# Stepwise mutation of an antibody Fv against a glutaredoxin family protein

The target was a glutaredoxin family protein from Actinomycetes.

Target sequence: MVEITLIAKPGCHLCDEARPIVERVVAGFDGVAMTEVSILDDPALEARWADDIPVVLIDGRPHSSWRVDPEKLADRIRSRLTA

Starting Fv, numbered sequentially along each chain: VH: EVQLQESGPSLVKPSQTLSLTCSVTGDSVTSGYSSWIRKFPGNKLEYMGYIDYDGSTRYHPSLKSRISITRDTSKNQYYLQLNSVTTEDTATYYCARYGGSYWGQGTSVTVSS VL: DIVLTQSPATLSVTPGDSVSLSCRASQSVLGFLHWYQQKSHESPRLLIKYADILESGIPSRFSGSGSGTDFTLSINSVETEDFGMYFCQQVLRFPYTFGGGTKLEIK

Computed backbone of the complex, before any changes:
Amino acid sequence: MVEITLIAKPGCHLCDEARPIVERVVAGFDGVAMTEVSILDDPALEARWADDIPVVLIDGRPHSSWRVDPEKLADRIRSRLTA
Amino acid sequence: EVQLQESGPSLVKPSQTLSLTCSVTGDSVTSGYSSWIRKFPGNKLEYMGYIDYDGSTRYHPSLKSRISITRDTSKNQYYLQLNSVTTEDTATYYCARYGGSYWGQGTSVTVSS
Amino acid sequence: DIVLTQSPATLSVTPGDSVSLSCRASQSVLGFLHWYQQKSHESPRLLIKYADILESGIPSRFSGSGSGTDFTLSINSVETEDFGMYFCQQVLRFPYTFGGGTKLEIK
């Protein structure tokens, strides 16, 4: 199971652009789970990530910030599913 | 309201450099992807390349040796430069932004001696 | 490069008909397919993004469906302003290729 986390906040334009991209990539694979977390709900996340949102984590490790490239995200997920 | 307008020559001789400008109003040229797309006679569309908000570029492999996309943030413009043109570069050239949400009107370019 | 094949090449209809236009990709593009309309002497107009999301300002008679390699643009009750060219574009893998187009014309 590959876990994808989107770190975002409400009212973030870049986050709203990234969300449908991440969702459509994730929907293309079996064995992938996606969660979204808001920096407004966790001061530690805000302290760490506020200037970098939207952040995509793959199995807890940073993959991208601000913009999501669907090709790179899909390739990385495929690599993780075979590891 | 975001508006895009292409400008440049309508006729270019073979072997010369085609230079086009996209003027952007209602938005910053650094707020998203800025791309060039062309339409050949016969209705074939080709995505030529883009420049991203951070200035990074990506170009169609068949054009990689001849194409440059740049921008000027103070003028809110971005540019296409296509070197060593041939008659096969005859097309209508469009600037487009935000994955095709906004298009310029298009500018017709003929490459002929 | 991912090749997009659109069919039919031409579709002749009477206003009020409902139609479906096909786009088939040479390999999976997941859900990363856009649809455009282009009328004579106009710029392309984005209708549908990411296979099934209607662009703001586009009439609800337009809809999109599909995933992977097979995609459909549907127009429920064609209106006279809908005649023109329709193109699909994949936006998963650069270069972002377009289909050859379907011409929607009046019967």
């Amino acid at each position: 199971m590959v876990e994808i986390t989107l770190i975002a906040k409400p009212g973030c334009h870049l986050c709203d652009e990234a969300r449908p991209i991440v969702e459509r990539v994730v929907a293309g694979f079996d064995g992938v789970a996606m969660t979204e977390v808001s920096i407004l709900d966790d001061p530690a996340l805000e302290a760490r990530w506020a200037d970098d949102i939207p952040v995509v984590l793959i199995d807890g490790r940073p993959h991208s910030s601000w913009r999501v490239d669907p090709e790179k995200l899909a390739d990385r997920i495929r690599s993780r599913l075979t590891a | 309201e975001v508006q895009l307008q292409e400008s440049g020559p309508s006729l270019v001789k073979p072997s010369q450099t085609l230079s086009l400008t996209c003027s952007v109003t209602g938005d910053s040229v650094t707020s998203g992807y800025s791309s060039w797309i062309r339409k050949f006679p016969g209705n074939k569309l080709e995505y030529m390349g883009y420049i991203d908000y951070d200035g990074s570029t990506r170009y169609h492999p068949s054009l990689k040796s001849r194409i440059s996309i740049t921008r000027d943030t103070s003028k809110n413009q971005y540019y296409l430069q296509l070197n060593s043109v041939t008659t096969e570069d005859t097309a209508t050239y469009y600037c487009a932004r935000y994955g095709g949400s906004y298009w310029g009107q298009g500018t017709s370019v003929t490459v002929s001696s | 490069d991912i090749v997009l094949t659109q069919s039919p090449a031409t579709l002749s209809v009477t206003p009020g008909d409902s139609v479906s236009l096909s786009c088939r990709a040479s390999q999976s593009v997941l859900g990363f397919l856009h649809w455009y309309q282009q009328k004579s002497h106009e710029s392309p107009r984005l209708l549908i993004k990411y296979a099934d999301i209607l662009e703001s300002g586009i009439p609800s008679r337009f809809s999109g469906s599909g995933s992977g390699t097979d995609f459909t643009l549907s127009i429920n009750s064609v209106e006279t302003e809908d005649f023109g060219m329709y193109f699909c574009q994949q936006v998963l893998r650069f270069p972002y290729t377009f289909g050859g187009g379907t011409k929607l014309e009046i019967k």

All structures and binding outcomes were computational predictions, and none was measured.

## Step 1: heavy Gly32Ser

The first mutation was heavy Gly32Ser, and predicted binding improved. This CDR-H1 position only grazed target Arg67 with either residue, so the contacts did not explain the gain. Serine allows less backbone freedom than glycine and may have steadied the loop. The variant became the parent, the best design so far and the basis for further mutation.

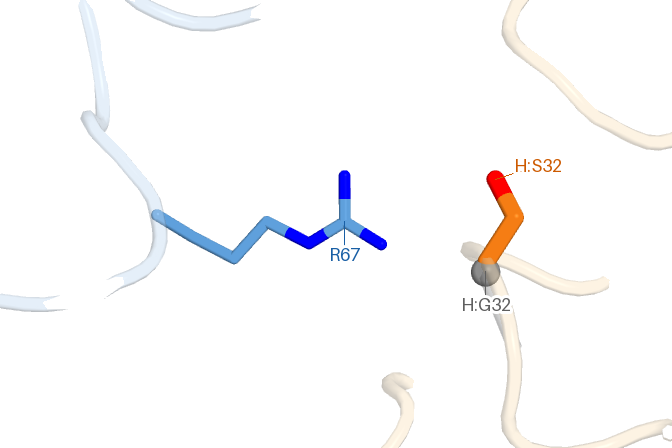
Heavy Gly32Ser near target Arg67, with the old side chain in gray, the new one in orange and target residues in blue. These views use one predicted model apiece and draw its polar contacts as dashes; the description keeps to bonds found in a majority of the models.

## Step 2: heavy Ser32Asn + light Leu30His

Once heavy Ser32Asn + light Leu30His were in the sequence, predicted affinity was far lower. In the parent, heavy Ser32 had brushed target Arg67, and light Leu30 in CDR-L1 had packed against target Gly28. The variant could not be placed reliably on the target, leaving its contacts unknown. Neither mutation could be blamed individually, and both were discarded.

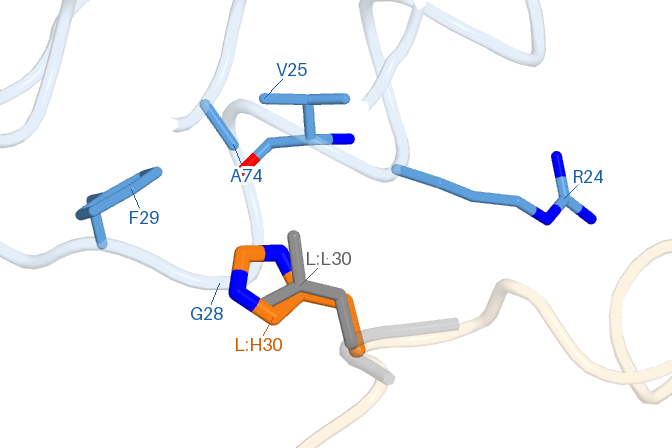
Light Leu30His with target Arg24, Val25, Gly28, Phe29 and Ala74.

## Step 3: light Leu30Thr

Against the parent, the light Leu30Thr variant lost heavily on predicted affinity. Leucine had rested on target Gly28, whereas threonine gave no dependable model of the complex. The shorter side chain may have fitted poorly with the surrounding binder residues of this particular parent, but no contacts were available to confirm that. The parent was kept.

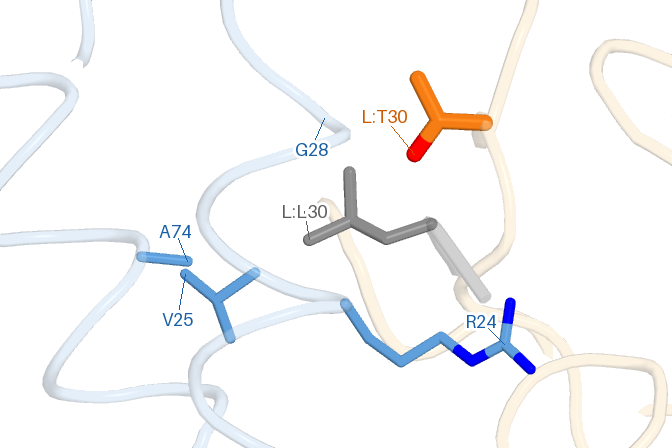
Light Leu30Thr with target Arg24, Val25, Gly28 and Ala74.

## Step 4: heavy Tyr53Arg + light Tyr50Leu

For heavy Tyr53Arg + light Tyr50Leu, computed binding worsened. Heavy Tyr53 in CDR-H2 had packed against target Arg67. Light Tyr50 in CDR-L2 had covered target Pro20, Ile21 and Arg24 and hydrogen-bonded to the Arg24 backbone.

The variant's binding mode was uncertain. An arginine could have repelled target Arg67, and leucine lacks tyrosine's broad ring and hydroxyl, but the two effects were not separated. Both tyrosines were retained.

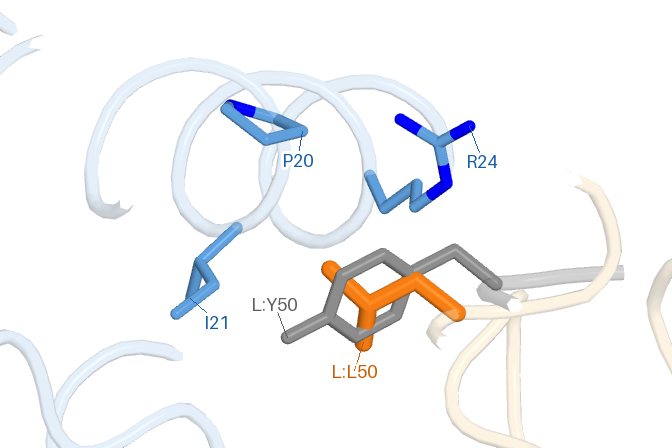
Light Tyr50Leu with target Pro20, Ile21 and Arg24.

## Step 5: light Phe32Leu

With light Phe32Leu in place, predicted affinity was far higher. Phenylalanine at this CDR-L1 position had packed against target Ile21, Arg24, Val25 and Pro70, a largely nonpolar patch on the target's helices. Leucine kept these contacts except Val25, which light Leu30 now reached. The smaller, still hydrophobic side chain probably let the loop settle more snugly. This variant became the parent.

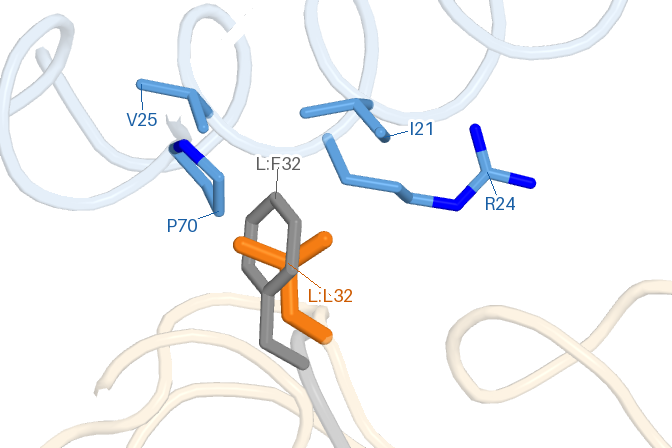
Light Phe32Leu with target Ile21, Arg24, Val25 and Pro70.

## Step 6: light Leu32Thr

The light Leu32Thr variant fell far behind the parent in predicted affinity. Where leucine had packed against target Ile21, Arg24 and Pro70, threonine only skimmed Arg24, Val25 and Pro70. Together with step 5, this suggested a preferred size: phenylalanine was bulkier than ideal, and threonine too short and polar to fill the patch. Leucine stayed.

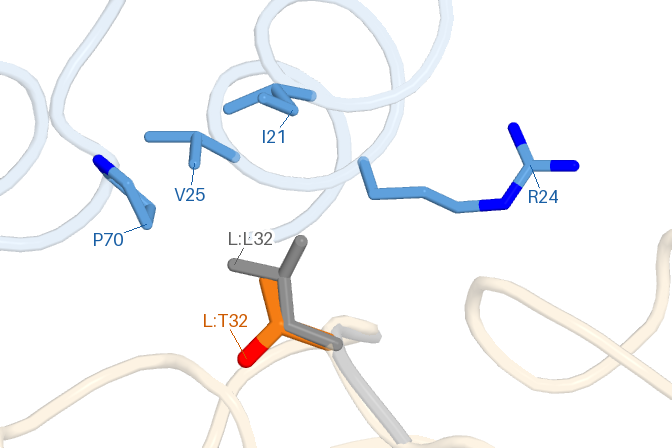
Light Leu32Thr with target Ile21, Arg24, Val25 and Pro70.

## Step 7: light Gly31Ile

The next mutation was light Gly31Ile, and modelled binding worsened sharply. Glycine, in CDR-L1, had made slight contact with target Arg24, and the isoleucine variant gave no trustworthy pose. A branched side chain may have crowded the target helix or disfavored a loop conformation open to glycine. The mutation was dropped.

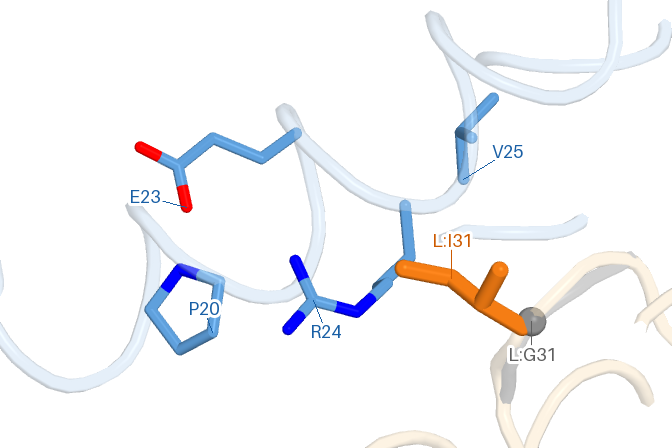
Light Gly31Ile laid onto the parent's pose, with target Pro20, Glu23, Arg24 and Val25.

## Step 8: light Gly31Trp + light Ile53Asp

Once light Gly31Trp + light Ile53Asp were introduced, expected affinity was far lower. Light Gly31 had grazed target Arg24, and light Ile53 in CDR-L2 had packed against it. No reliable complex emerged. Crowding by tryptophan would agree with step 7, but replacing a nonpolar contact with a charge could also have contributed. The parent was unchanged.

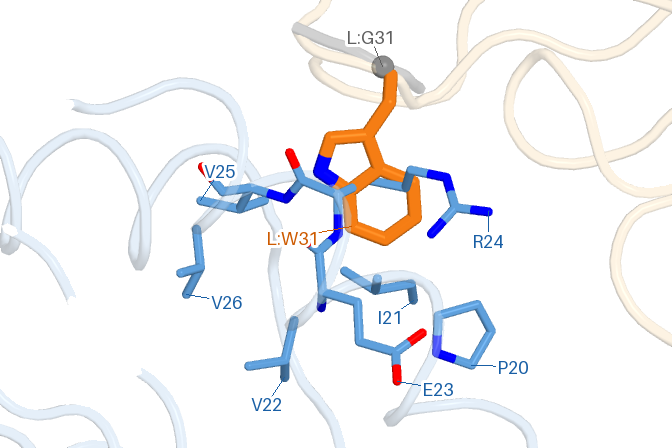
Light Gly31Trp laid onto the parent's pose, with target residues Pro20 through Val26.

## Step 9: heavy Ser56Ile

Against the parent, heavy Ser56Ile lost on predicted affinity. Neither residue at this CDR-H2 position made consistent contact with the target. Heavy Tyr33 gained packing against target Arg67, so the contacts offered no reason for the decline. Serine was retained.

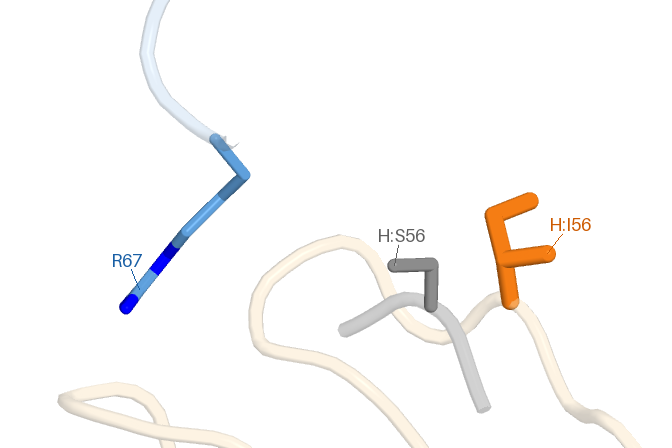
Heavy Ser56Ile with target Arg67.

## Step 10: light Leu30Thr + light Phe94Arg

For light Leu30Thr + light Phe94Arg, predicted binding improved greatly. In CDR-L3, phenylalanine had scarcely reached target Glu71. Arginine formed salt bridges with target Asp69 and Glu71 and a hydrogen bond to the Glu71 backbone, its long, positive side chain complementing this acidic pair.

In CDR-L1, Leu30 had packed against target Val25, and Thr30 covered both Val25 and Gly28. Light Gly31 gained a hydrogen bond between its backbone and that of target Arg24, and light Leu32 picked up Val25. The heavy chain fared less well: its Asp52 lost a salt bridge to target Arg67, its Tyr53 left target Trp66, and its Arg58 came near the like charge of target Lys72.

Leu30Thr had been strongly unfavorable in step 3, before light Leu32 and Arg94 were present, so its effect apparently depended on context. This step alone could not divide the credit, and both mutations were carried forward.

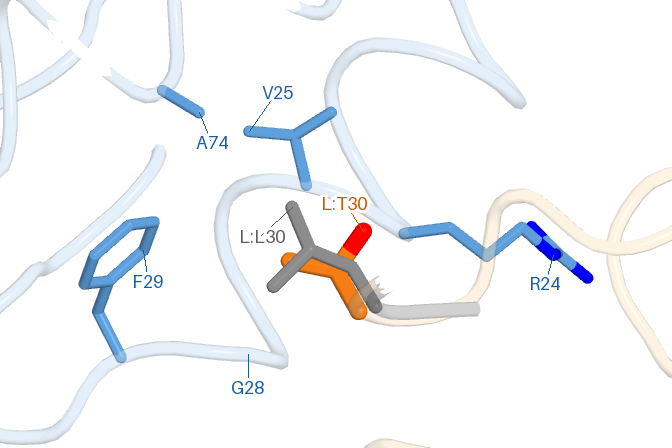
Light Leu30Thr with target Arg24, Val25, Gly28, Phe29 and Ala74.

## Step 11: light Arg94Leu

With light Arg94Leu in the sequence, predicted affinity was lower. Leucine made only marginal contact with target Glu71, giving up both salt bridges and the hydrogen bond. Heavy Arg58 left the vicinity of target Lys72 and paired with target Asp69 and Glu71, but this evidently did not compensate. Arginine was kept.

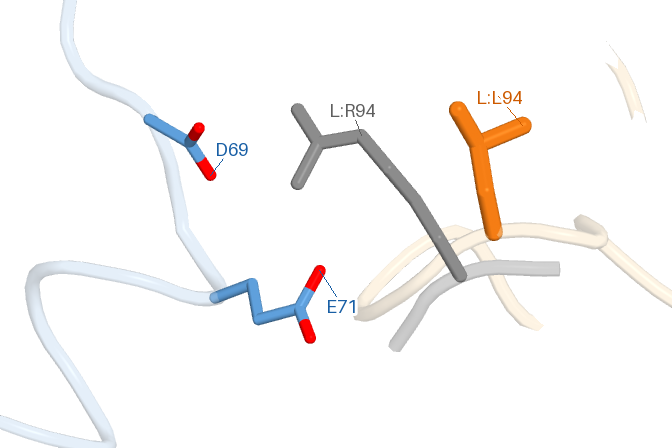
Light Arg94Leu with target Asp69 and Glu71.

## Step 12: light Arg94Phe

The light Arg94Phe variant trailed the parent in computed affinity. Phenylalanine again only grazed target Glu71, in place of arginine's bonds to Asp69 and Glu71. Heavy Arg58 traded its proximity to target Lys72 for a salt bridge with Glu71, and light Ile53 lost contact with target Pro20. Because light Thr30 remained, this reversion isolated a contribution from Arg94, most likely its charge pairing. The parent stood.

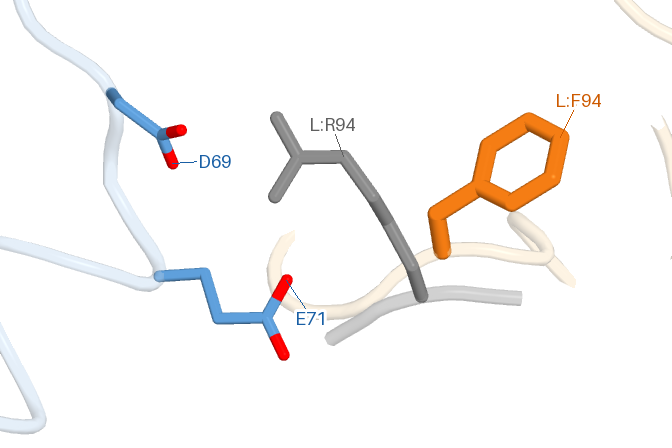
Light Arg94Phe with target Asp69 and Glu71.

## Step 13: light Asp52Met

The mutation examined here was light Asp52Met, and predicted binding worsened greatly. In CDR-L2, aspartate's salt bridge with target Arg24 gave way to simple packing by methionine. Light Tyr50 also lost its hydrogen bond to the Arg24 backbone, and light Ile53 lost its packing against target Pro20 and Arg24. The salt bridge may therefore have helped to hold the neighboring contacts in place. Aspartate was retained.

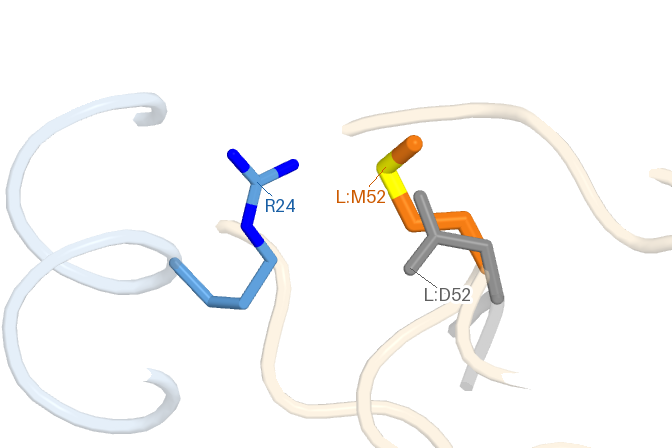
Light Asp52Met with target Arg24.

## Step 14: light Asp52Leu

Once light Asp52Leu was present, modelled affinity was lower. Leucine likewise packed against target Arg24 without pairing with its charge, and light Ile53 again lost both contacts. The light Tyr50 hydrogen bond was not lost, which may explain the milder decline than with methionine. The parent was kept.

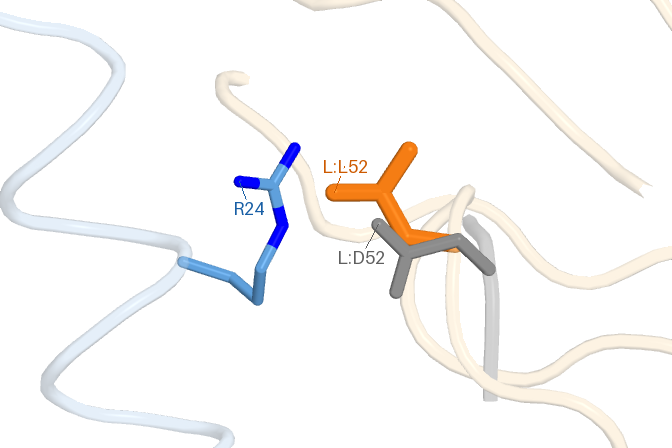
Light Asp52Leu with target Arg24.

## Step 15: light Val91Ile

Against the parent, light Val91Ile roughly tied on predicted affinity. Both residues at this CDR-L3 position made only glancing contact with target Pro70, so the added carbon apparently found little to pack against. Light Ile53 lost contact with target Pro20 at no evident cost. The mutation was not adopted.

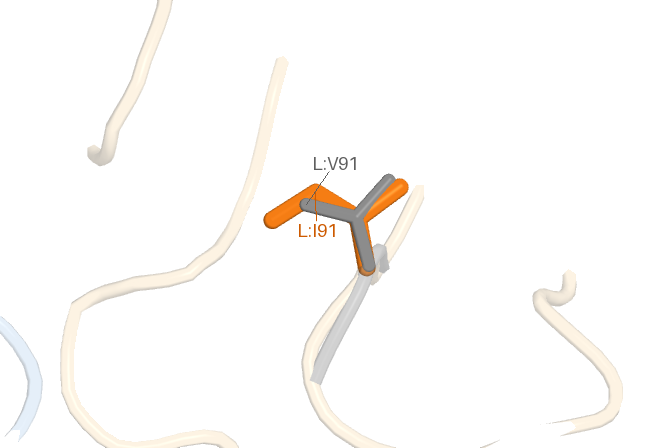
Light Val91Ile, with no target residue close enough to be drawn.

## Resulting design

The best design came from step 10 and carried heavy Gly32Ser + light Leu30Thr + light Phe32Leu + light Phe94Arg. Its interface was modelled with confidence, and its predicted binding was far better than that of the starting Fv.

Final sequence: VH: EVQLQESGPSLVKPSQTLSLTCSVTGDSVTSSYSSWIRKFPGNKLEYMGYIDYDGSTRYHPSLKSRISITRDTSKNQYYLQLNSVTTEDTATYYCARYGGSYWGQGTSVTVSS VL: DIVLTQSPATLSVTPGDSVSLSCRASQSVTGLLHWYQQKSHESPRLLIKYADILESGIPSRFSGSGSGTDFTLSINSVETEDFGMYFCQQVLRRPYTFGGGTKLEIK

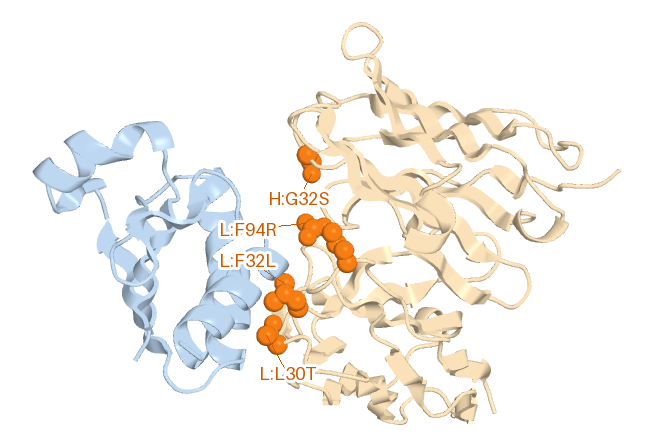
The whole final complex, with the target in pale blue, the binder in pale orange and side chains that differ from the start as orange spheres.

## What the predictions favored

The light chain carried most of the interface. Around target Arg24, the predictions favored a negative charge at light 52, accompanied by packing from light Tyr50 and Ile53. They favored glycine at light 31, whose backbone bonded to Arg24, and a medium-sized hydrophobic residue, leucine, at light 32 against target Val25 and Pro70. Light Thr30 fitted against target Val25 and Gly28, but only in the later sequence context.

At target Asp69 and Glu71, the predictions favored arginine at light 94. Beside it, light Leu92 packed against target Pro70 and light Arg93 paired with target Asp75, although neither was varied. The heavy chain met target Arg67 through the Tyr53 ring and a backbone hydrogen bond involving Ser31, and serine was preferred to glycine at heavy 32.

The changes to avoid, on these predictions, were bulk at light 31, a short polar residue at light 32, isoleucine at heavy 56, and hydrophobic replacements for the charges at light 52 and 94.